Nanobody design against the Aquificota ribonuclease P protein

The site on this target, the protein component of ribonuclease P from Aquificota, posed a problem of charge. It was crowded with lysines and arginines, whose long, flexible side chains end in positive groups that water already solvates well. A binder covering them has to replace that water with suitable partners. The structures and binding effects described here were all computed rather than measured, and they may be mistaken.

Target sequence: METLKGKEIKNILSQPLPKVKTKTFIAIFKGNNLGFPRFAFIVSKKLSKKAVERNRAKRLLKEAIRKEYQFFENLSFDIVFIGRKFILNSKLQDVLKDIETFLKTLREKDEKIFNKSD

Starting nanobody sequence: EVQLQASGGGLVQPGGSLRLSCAASGITSRIEEMSWYRQAPGKQREVVATIDSDGIINYQDSVEGRFTISRDMAKNTVYLQMNSLKPEDTAVYFCNADLGPTGDDGYWGQGTQVTVSS

The two are predicted to dock like this:
């Protein structure tokens, strides 16, 4: 699983890119030309001042992506996951449900892009 | 200055109802999300309900169907109608106003005590 670096993350966050809001995270995504995805996982201090809680939330996001990686592995997207308030009290299964929602939305956008004939 | 104040707490019997309100004043930027949190003695503060600028609502599983979040956007006020209250709902309830990822970190109000006891 490839990760984005700080400069790349800042670049993505500064643009008006498509995003998907779920109960446990926001996903902001941008096409790349790599043939594989790159990820970032952000849990800000405004959600919790306790590093233990923020690190747990990041682990939940990473683990959910690892479990579902087969559905991401051939997608040419840079994706930033931002933890939302509910992730702090969520279990892996809650985050996996939201990943499923994100994948449905991402597939719909990808189909529109490929199905547009201009 | 930005100020939030939660009110409407009290002592009720199990099965009772309370309506909390929280007005935000001094905010000049658009509010992206307003939230209710609660903190029971010796427990971590947890998010109970959220409503965002698009009107999307989320609840903690344990309160869904019993609690209803709503807002008055003209007054920057959020409400929490709490029905079928249980002893487990006993906590100090707080409101939060989040200005989004590009604005300020967000603002917290003083809490209001809710006690559910026979």
């Amino acid at each position: 699983m490839e990760t984005l670096k700080g400069k790349e993350i800042k670049n993505i966050l500064s643009q008006p890119l498509p995003k998907v809001k779920t109960k446990t995270f926001i996903a902001i995504f941008k096409g790349n030309n790599l043939g594989f995805p790159r990820f970032a996982f952000i849990v800000s201090k405004k959600l919790s001042k306790k590093a233990v809680e923020r690190n747990r939330a990041k682990r939940l996001l990473k683990e959910a992506i690892r479990k579902e990686y087969q559905f991401f592995e051939n997608l040419s997207f840079d994706i930033v996951f931002i933890g939302r308030k509910f992730i702090l009290n969520s279990k892996l299964q809650d985050v996996l449900k939201d990943i499923e929602t994100f994948l449905k939305t991402l597939r719909e956008k990808d189909e529109k892009i490929f199905n547009k004939s201009d | 200055e930005v100020q939030l104040q939660a009110s409407g707490g009290g002592l009720v019997q199990p099965g009772g109802s309370l309506r909390l309100s929280c007005a935000a004043s001094g905010i000049t930027s658009r509010i992206e999300e307003m939230s209710w949190y609660r903190q029971a003695p010796g427990k971590q503060r947890e998010v109970v309900a959220t409503i965002d600028s698009d009107g999307i609502i989320n609840y903690q599983d344990s309160v869904e169907g019993r609690f209803t979040i709503s807002r008055d956007m003209a007054k920057n006020t959020v409400y929490l109608q709490m029905n079928s209250l249980k002893p487990e709902d006993t906590a100090v309830y707080f409101c939060n106003a989040d200005l989004g990822p590009t604005g300020d970190d967000g603002y917290w109000g003083q809490g209001t005590q809710v006690t559910v006891s026979s």

Residues are numbered sequentially along each chain, not by an antibody scheme. In the starting model, the binder's E32, D52 and D54 formed salt bridges with the target's K21. Binder E33 paired with target R84 and K85, D98 with K46 and K85, and D61 with K23. Binder V47, T50 and N58 lay against the target's F86. A script chose the mutations, and each round was built on the running best and compared with it.

Round 1. D52K, in CDR2, was predicted to impair binding severely. The aspartate had formed a salt bridge with K21, on a strand of the target, and the variant had no reliable binding pose. Lysine probably turned that attraction into repulsion.

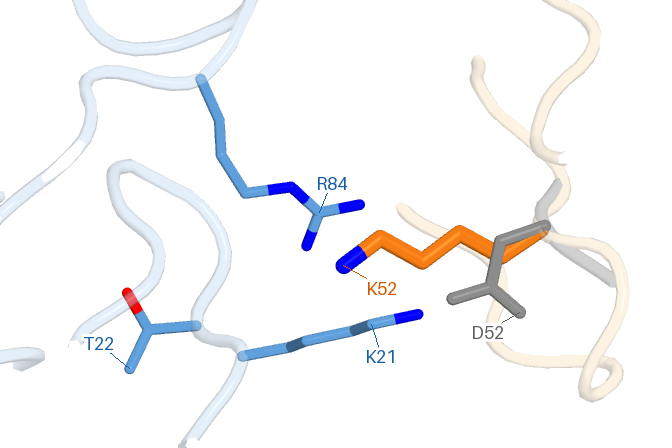
D52K laid onto the earlier design's pose near target K21, T22 and R84, with the old side chain gray, the new one orange and target residues blue. Only one of the repeated predictions is pictured each time, with dashes for its possible hydrogen bonds; the text follows the consensus of the predictions, so the two can differ.

Round 2. D52Y in CDR2 and G100N in CDR3 together underperformed badly in silico. Tyrosine removed the charge that had paired with target K21, while asparagine replaced a glycine that only grazed target K46. No dependable pose emerged, and this round could not apportion the loss between the two.

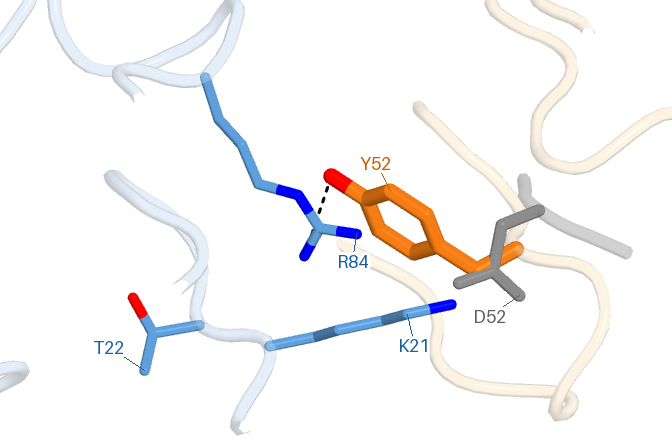
D52Y with target K21, T22 and R84.

Round 3. For N58I, in CDR2, the predicted effect was strongly negative. The asparagine had rested against the target's K23 and F86, but the variant could not be placed with confidence. Isoleucine might seem a natural partner for a phenylalanine, yet its branching close to the backbone may have fitted this space poorly.

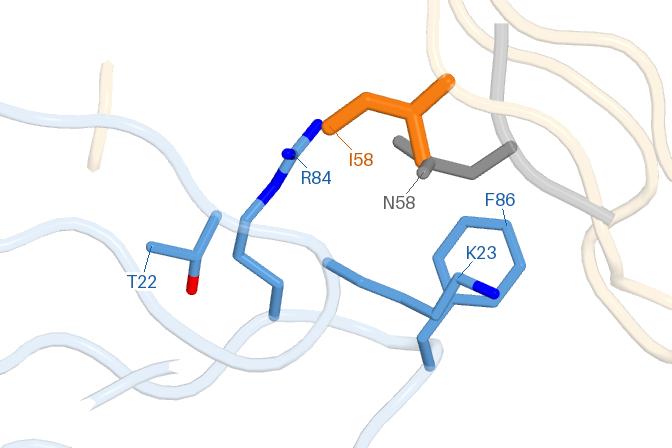
N58I with target T22, K23, R84 and F86.

Round 4. The CDR3 pair G100R and D105Y was predicted to be harmless, with no clear gain either. Both original residues had only brushed target K46. The arginine found no lasting partner, and the tyrosine remained at the fringe of K46, so neither added much to the interface. Elsewhere, binder D54 lost its salt bridge with target K21. The running best was unchanged.

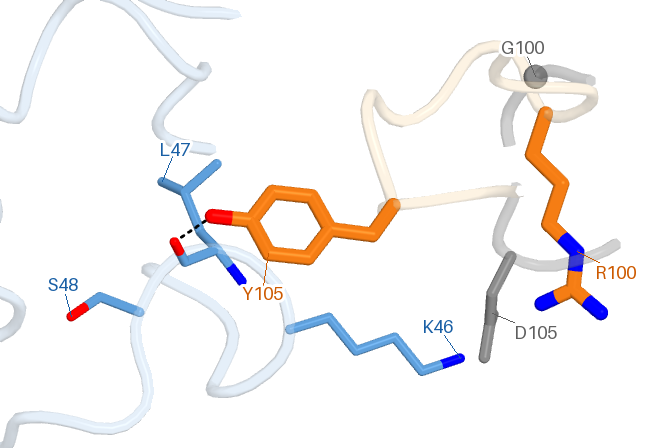
D105Y and G100R near target K46, L47 and S48, with the old binder laid onto the new pose.

Round 5. E32D, in CDR1, was predicted to improve binding and became the running best. The shorter acid gave up the glutamate's salt bridge with target K21 and made no steady contact of its own, while binder P101 gained a backbone hydrogen bond to target K46. Any benefit was probably indirect, perhaps a small shift in how the loops sat. K21 still had binder D52 and D54 as partners.

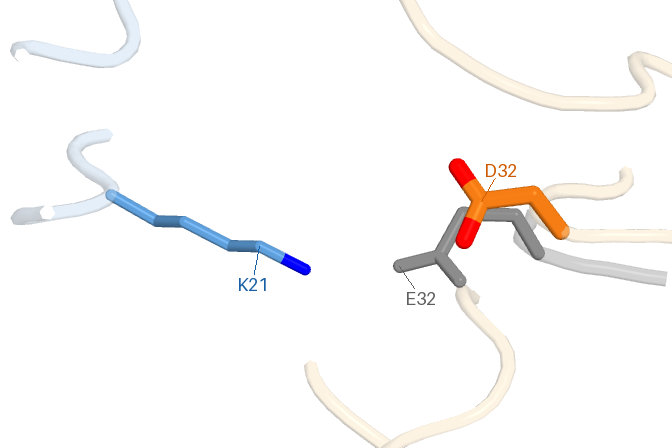
E32D with target K21.

Round 6. With D52Y alone, the design was expected to be a much weaker binder. The salt bridge to target K21 gave way to a model without a trustworthy pose, so the tyrosine needed no second mutation to do damage. Since lysine had also fared poorly here, the position appeared to need a negative charge, a compact side chain or both.

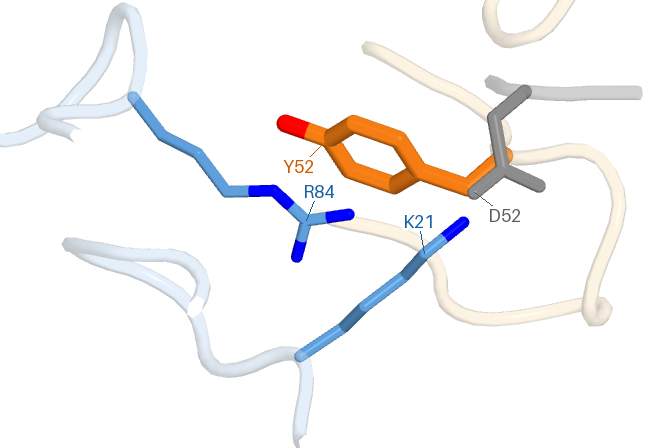
D52Y with target K21 and R84.

Round 7. D54N and Y59F, both in CDR2, underperformed in silico. The neutral asparagine lost the aspartate's salt bridge with target K21, whereas phenylalanine kept the backbone hydrogen bond to target K23. Binder D32 picked up a bridge to K21, and P101 lost its bond to target K46. The cost could have come from either mutation.

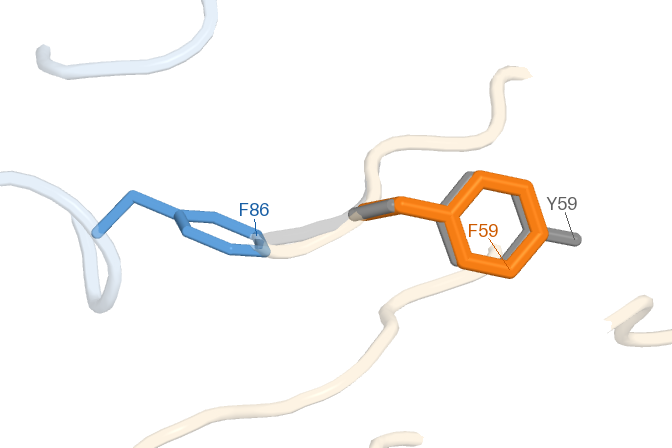
Y59F with target F86.

Round 8. D98Y, in CDR3, was predicted to be very harmful. The aspartate had lain against target K46 and formed salt bridges with both K46 and K85. A bulky, neutral ring could not offer those two lysines the same charge, which probably explains why no convincing pose remained.

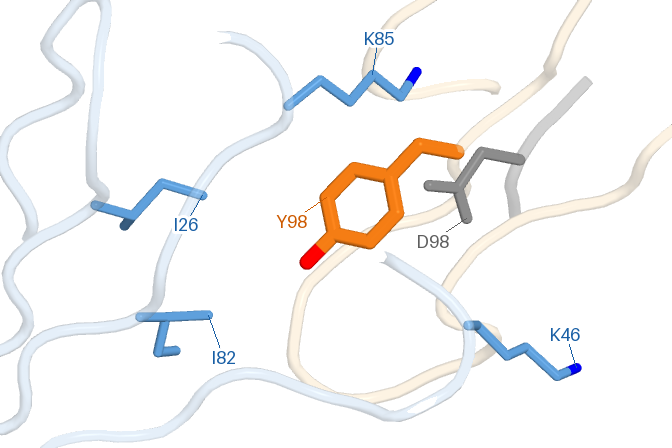
D98Y with target I26, K46, I82 and K85.

Round 9. The predicted effect of D54M, in CDR2, was large and negative. Methionine made no stable contact where aspartate had paired with target K21. As in round 7, binder D32 took up K21 and P101 lost its hydrogen bond to target K46. The D54 bridge had vanished without penalty in round 4, so its loss did not fully explain the result. The aspartate may also have supported the shape of its loop.

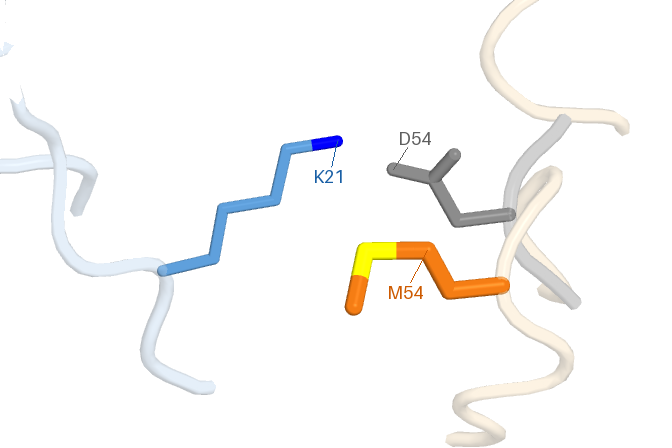
D54M with target K21.

Round 10. G100I with P101Y, in CDR3, was predicted to weaken binding greatly. In the running best, both original residues made backbone hydrogen bonds to target K46, and the proline also lay against target I26. The variant had no well-defined pose. Replacing a flexible glycine and a rigid proline together may have reshaped the loop, but their effects could not be separated.

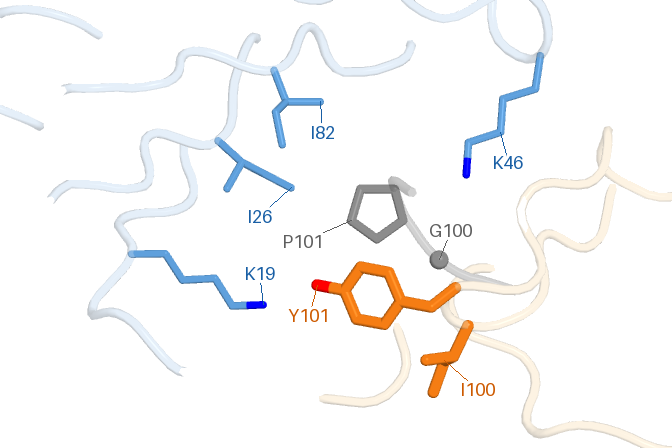
P101Y and G100I laid onto the earlier design's pose, with target K19, I26, K46 and I82.

Round 11. N58K, in CDR2, underperformed by a wide margin in silico. The asparagine's contacts with target K23 and F86 gave way to an uncertain pose. A positive charge so close to the target's K23 and R84 was a likely source of repulsion.

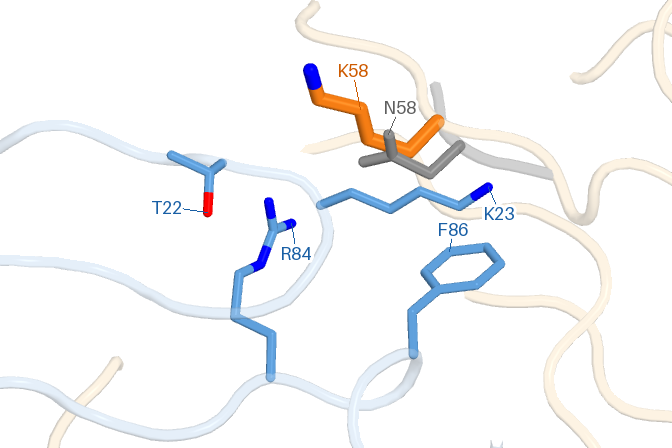
N58K with target T22, K23, R84 and F86.

Round 12. I56R, in CDR2, was predicted to impair binding. The isoleucine had hardly reached target K21. Arginine did pack against it, but brought its own positive charge close to the lysine's, and the repulsion seemed to outweigh the added contact.

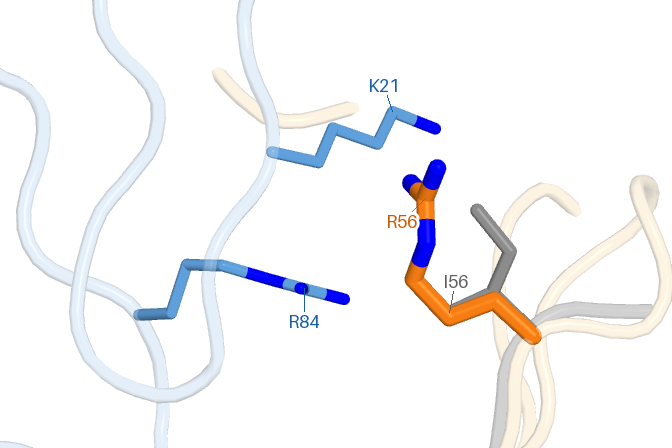
I56R with target K21 and R84.

Round 13. The CDR2 mutation N58G gave what was expected to be a weaker binder. Without a side chain, the position kept only a faint touch on target K23 and F86. The binder's V47, Y59 and D61 also lost contacts with target K85 or K23. New links from binder D32, Q44 and D52 to target K21, K50 and R84, respectively, did not compensate. The asparagine had apparently helped to seat this side of the interface.

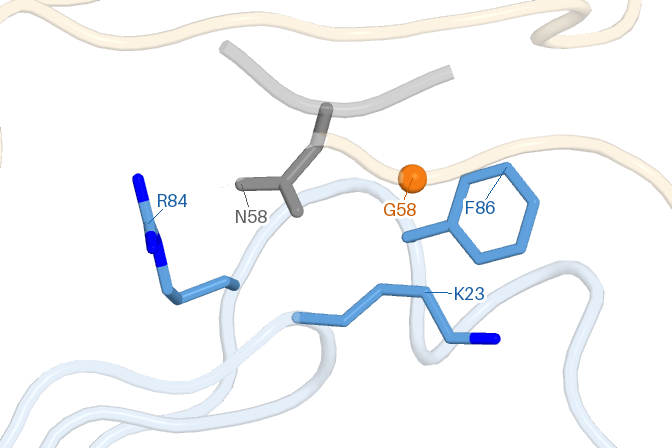
N58G with target K23, R84 and F86.

Round 14. G100P and D104Y, in CDR3, were jointly predicted to be very harmful. The glycine had made a backbone hydrogen bond to target K46, which the aspartate scarcely touched, and the variant yielded no credible pose. Proline restricts the backbone and lacks an amide hydrogen, while tyrosine removed an acid near a basic surface. Either could have contributed.

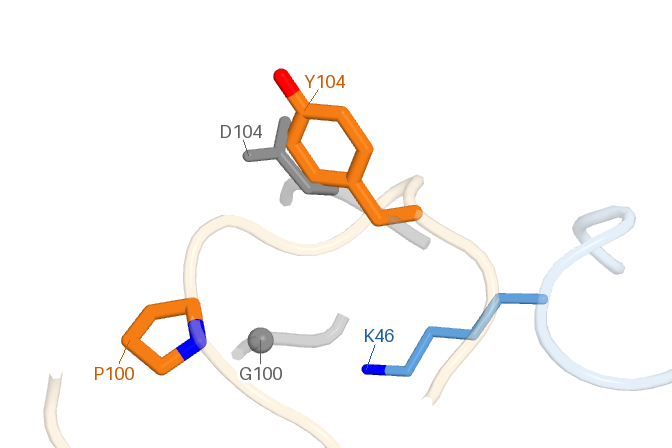
D104Y and G100P with target K46.

Round 15. For S35R, in CDR1, the predicted effect was sharply negative. The small serine had hydrogen-bonded to target K85, a lysine closely surrounded by binder residues. Arginine probably brought both excess bulk and a like charge, and the model no longer settled on a pose.

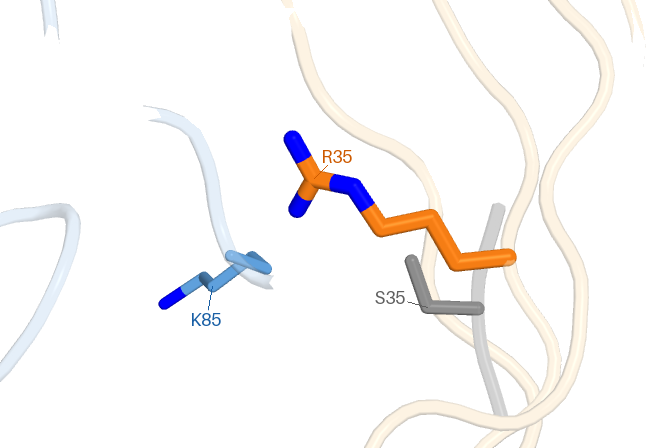
S35R with target K85.

Round 16. The CDR1 pair E33D and S35I underperformed heavily in silico. The glutamate had bridged target R84 and K85, and the serine had hydrogen-bonded to K85. No reliable pose was found. Aspartate kept the charge with less reach, and isoleucine exchanged a hydroxyl for nonpolar bulk, so both were plausible causes.

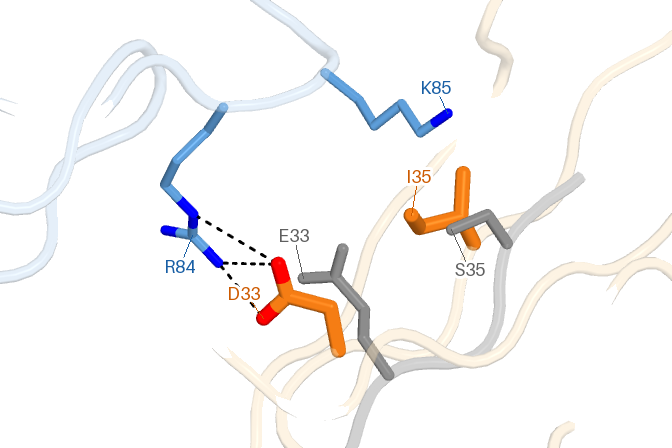
E33D and S35I with target R84 and K85.

Round 17. Y59I, in CDR2, was predicted to be harmful. The backbone hydrogen bond to target K23 survived, as it had with phenylalanine, so the contacts did not explain the decline. The tyrosine may have mattered within the nanobody itself.

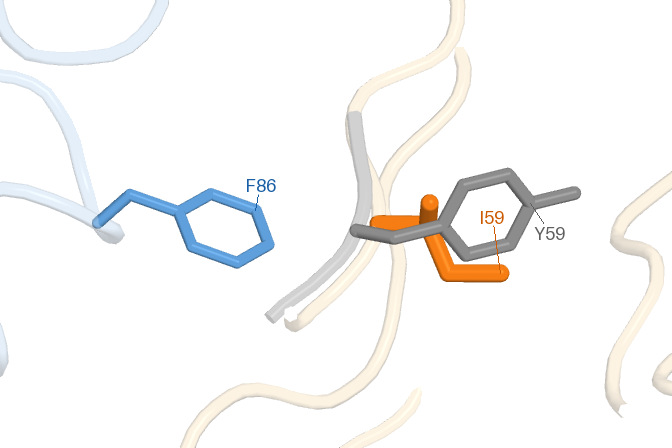
Y59I with target F86.

Round 18. N58W, in CDR2, outperformed the running best in silico and replaced it. Asparagine had touched target K23 and F86, and tryptophan extended that packing to K21 and R84. Its broad, flat ring could plausibly lie along the aliphatic stems of basic side chains without adding charge, a combination that isoleucine, lysine and glycine had not offered. Binder E33 gained a salt bridge to K21, while D54 lost its own and P101 lost its hydrogen bond to target K46.

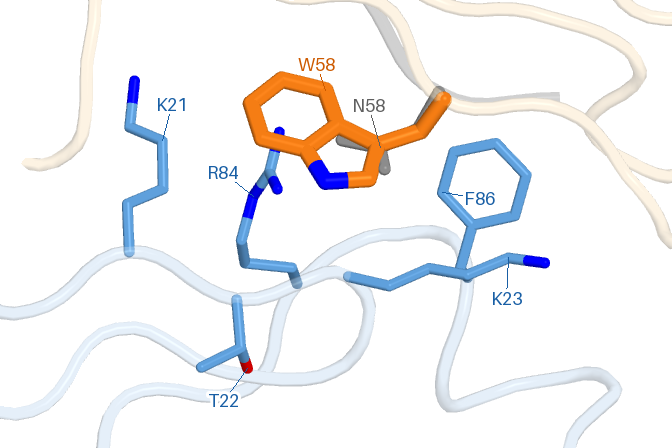
N58W with target K21, T22, K23, R84 and F86.

Round 19. P101W and G106F, in CDR3, were predicted to be helpful and were carried forward. The proline had by then only skimmed target K46, and the glycine had no steady contact. W101 packed against the target's L13, I26, I28 and I82, a nonpolar patch formed by a helix and strands, while F106 lay against target K46, L47 and K85. Both rings probably buried additional surface, though neither was tested alone. Unlike round 10, this aromatic substitution at 101 left G100 in place.

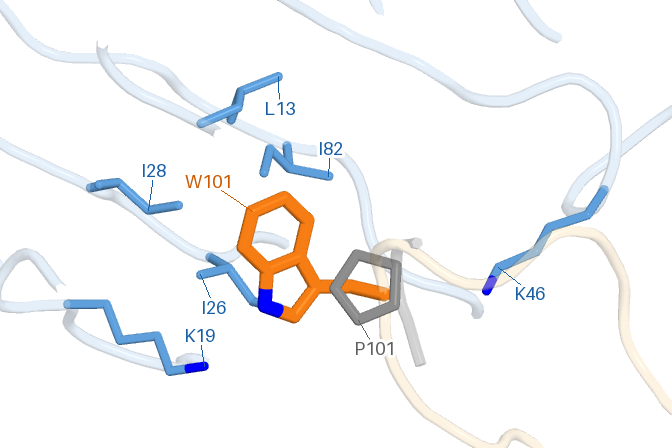
P101W with target L13, K19, I26, I28, K46 and I82.

The best design overall carried E32D, N58W, P101W and G106F. It was expected to be a much stronger binder than the starting nanobody, although its modelled interface was only moderately confident.

Final nanobody sequence: EVQLQASGGGLVQPGGSLRLSCAASGITSRIDEMSWYRQAPGKQREVVATIDSDGIIWYQDSVEGRFTISRDMAKNTVYLQMNSLKPEDTAVYFCNADLGWTGDDFYWGQGTQVTVSS

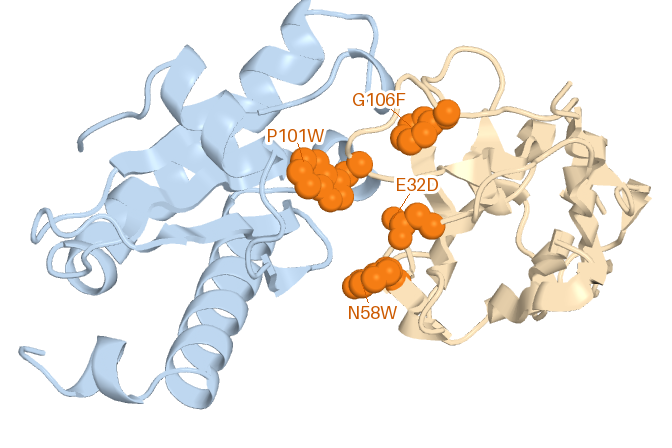
The whole final complex, with the target pale blue, the binder pale orange and side chains that differ from the start as orange spheres.

The predictions favored a binder that met the target's positive charges with well-placed acids. In the final model, binder E33 paired with target K21, R84 and K85, D52 with K21, and D98 with K46 and K85. Single mutations gave the clearest support for keeping D52 and D98, and also favored D54 and Y59 for less evident reasons. Binder D61 and D105 reached target K23 and K49, although D61 also sat near the like-charged target D94. Not every salt bridge was needed, as E32D showed.

Around these acids, the predictions favored large aromatic side chains where there was surface to cover: tryptophan at 58 against target F86 and its basic neighbors, and the pairing of W101 on the nonpolar patch with F106 beside target L47. They also favored a small serine at 35 next to target K85. Glycine at 100 was the cautious choice, though it was never mutated alone. The changes to avoid were positive charges at binder positions 35, 52, 56 and 58, nonpolar or aromatic replacements for the acids at 52, 54 and 98, and a branched side chain or none at all at 58.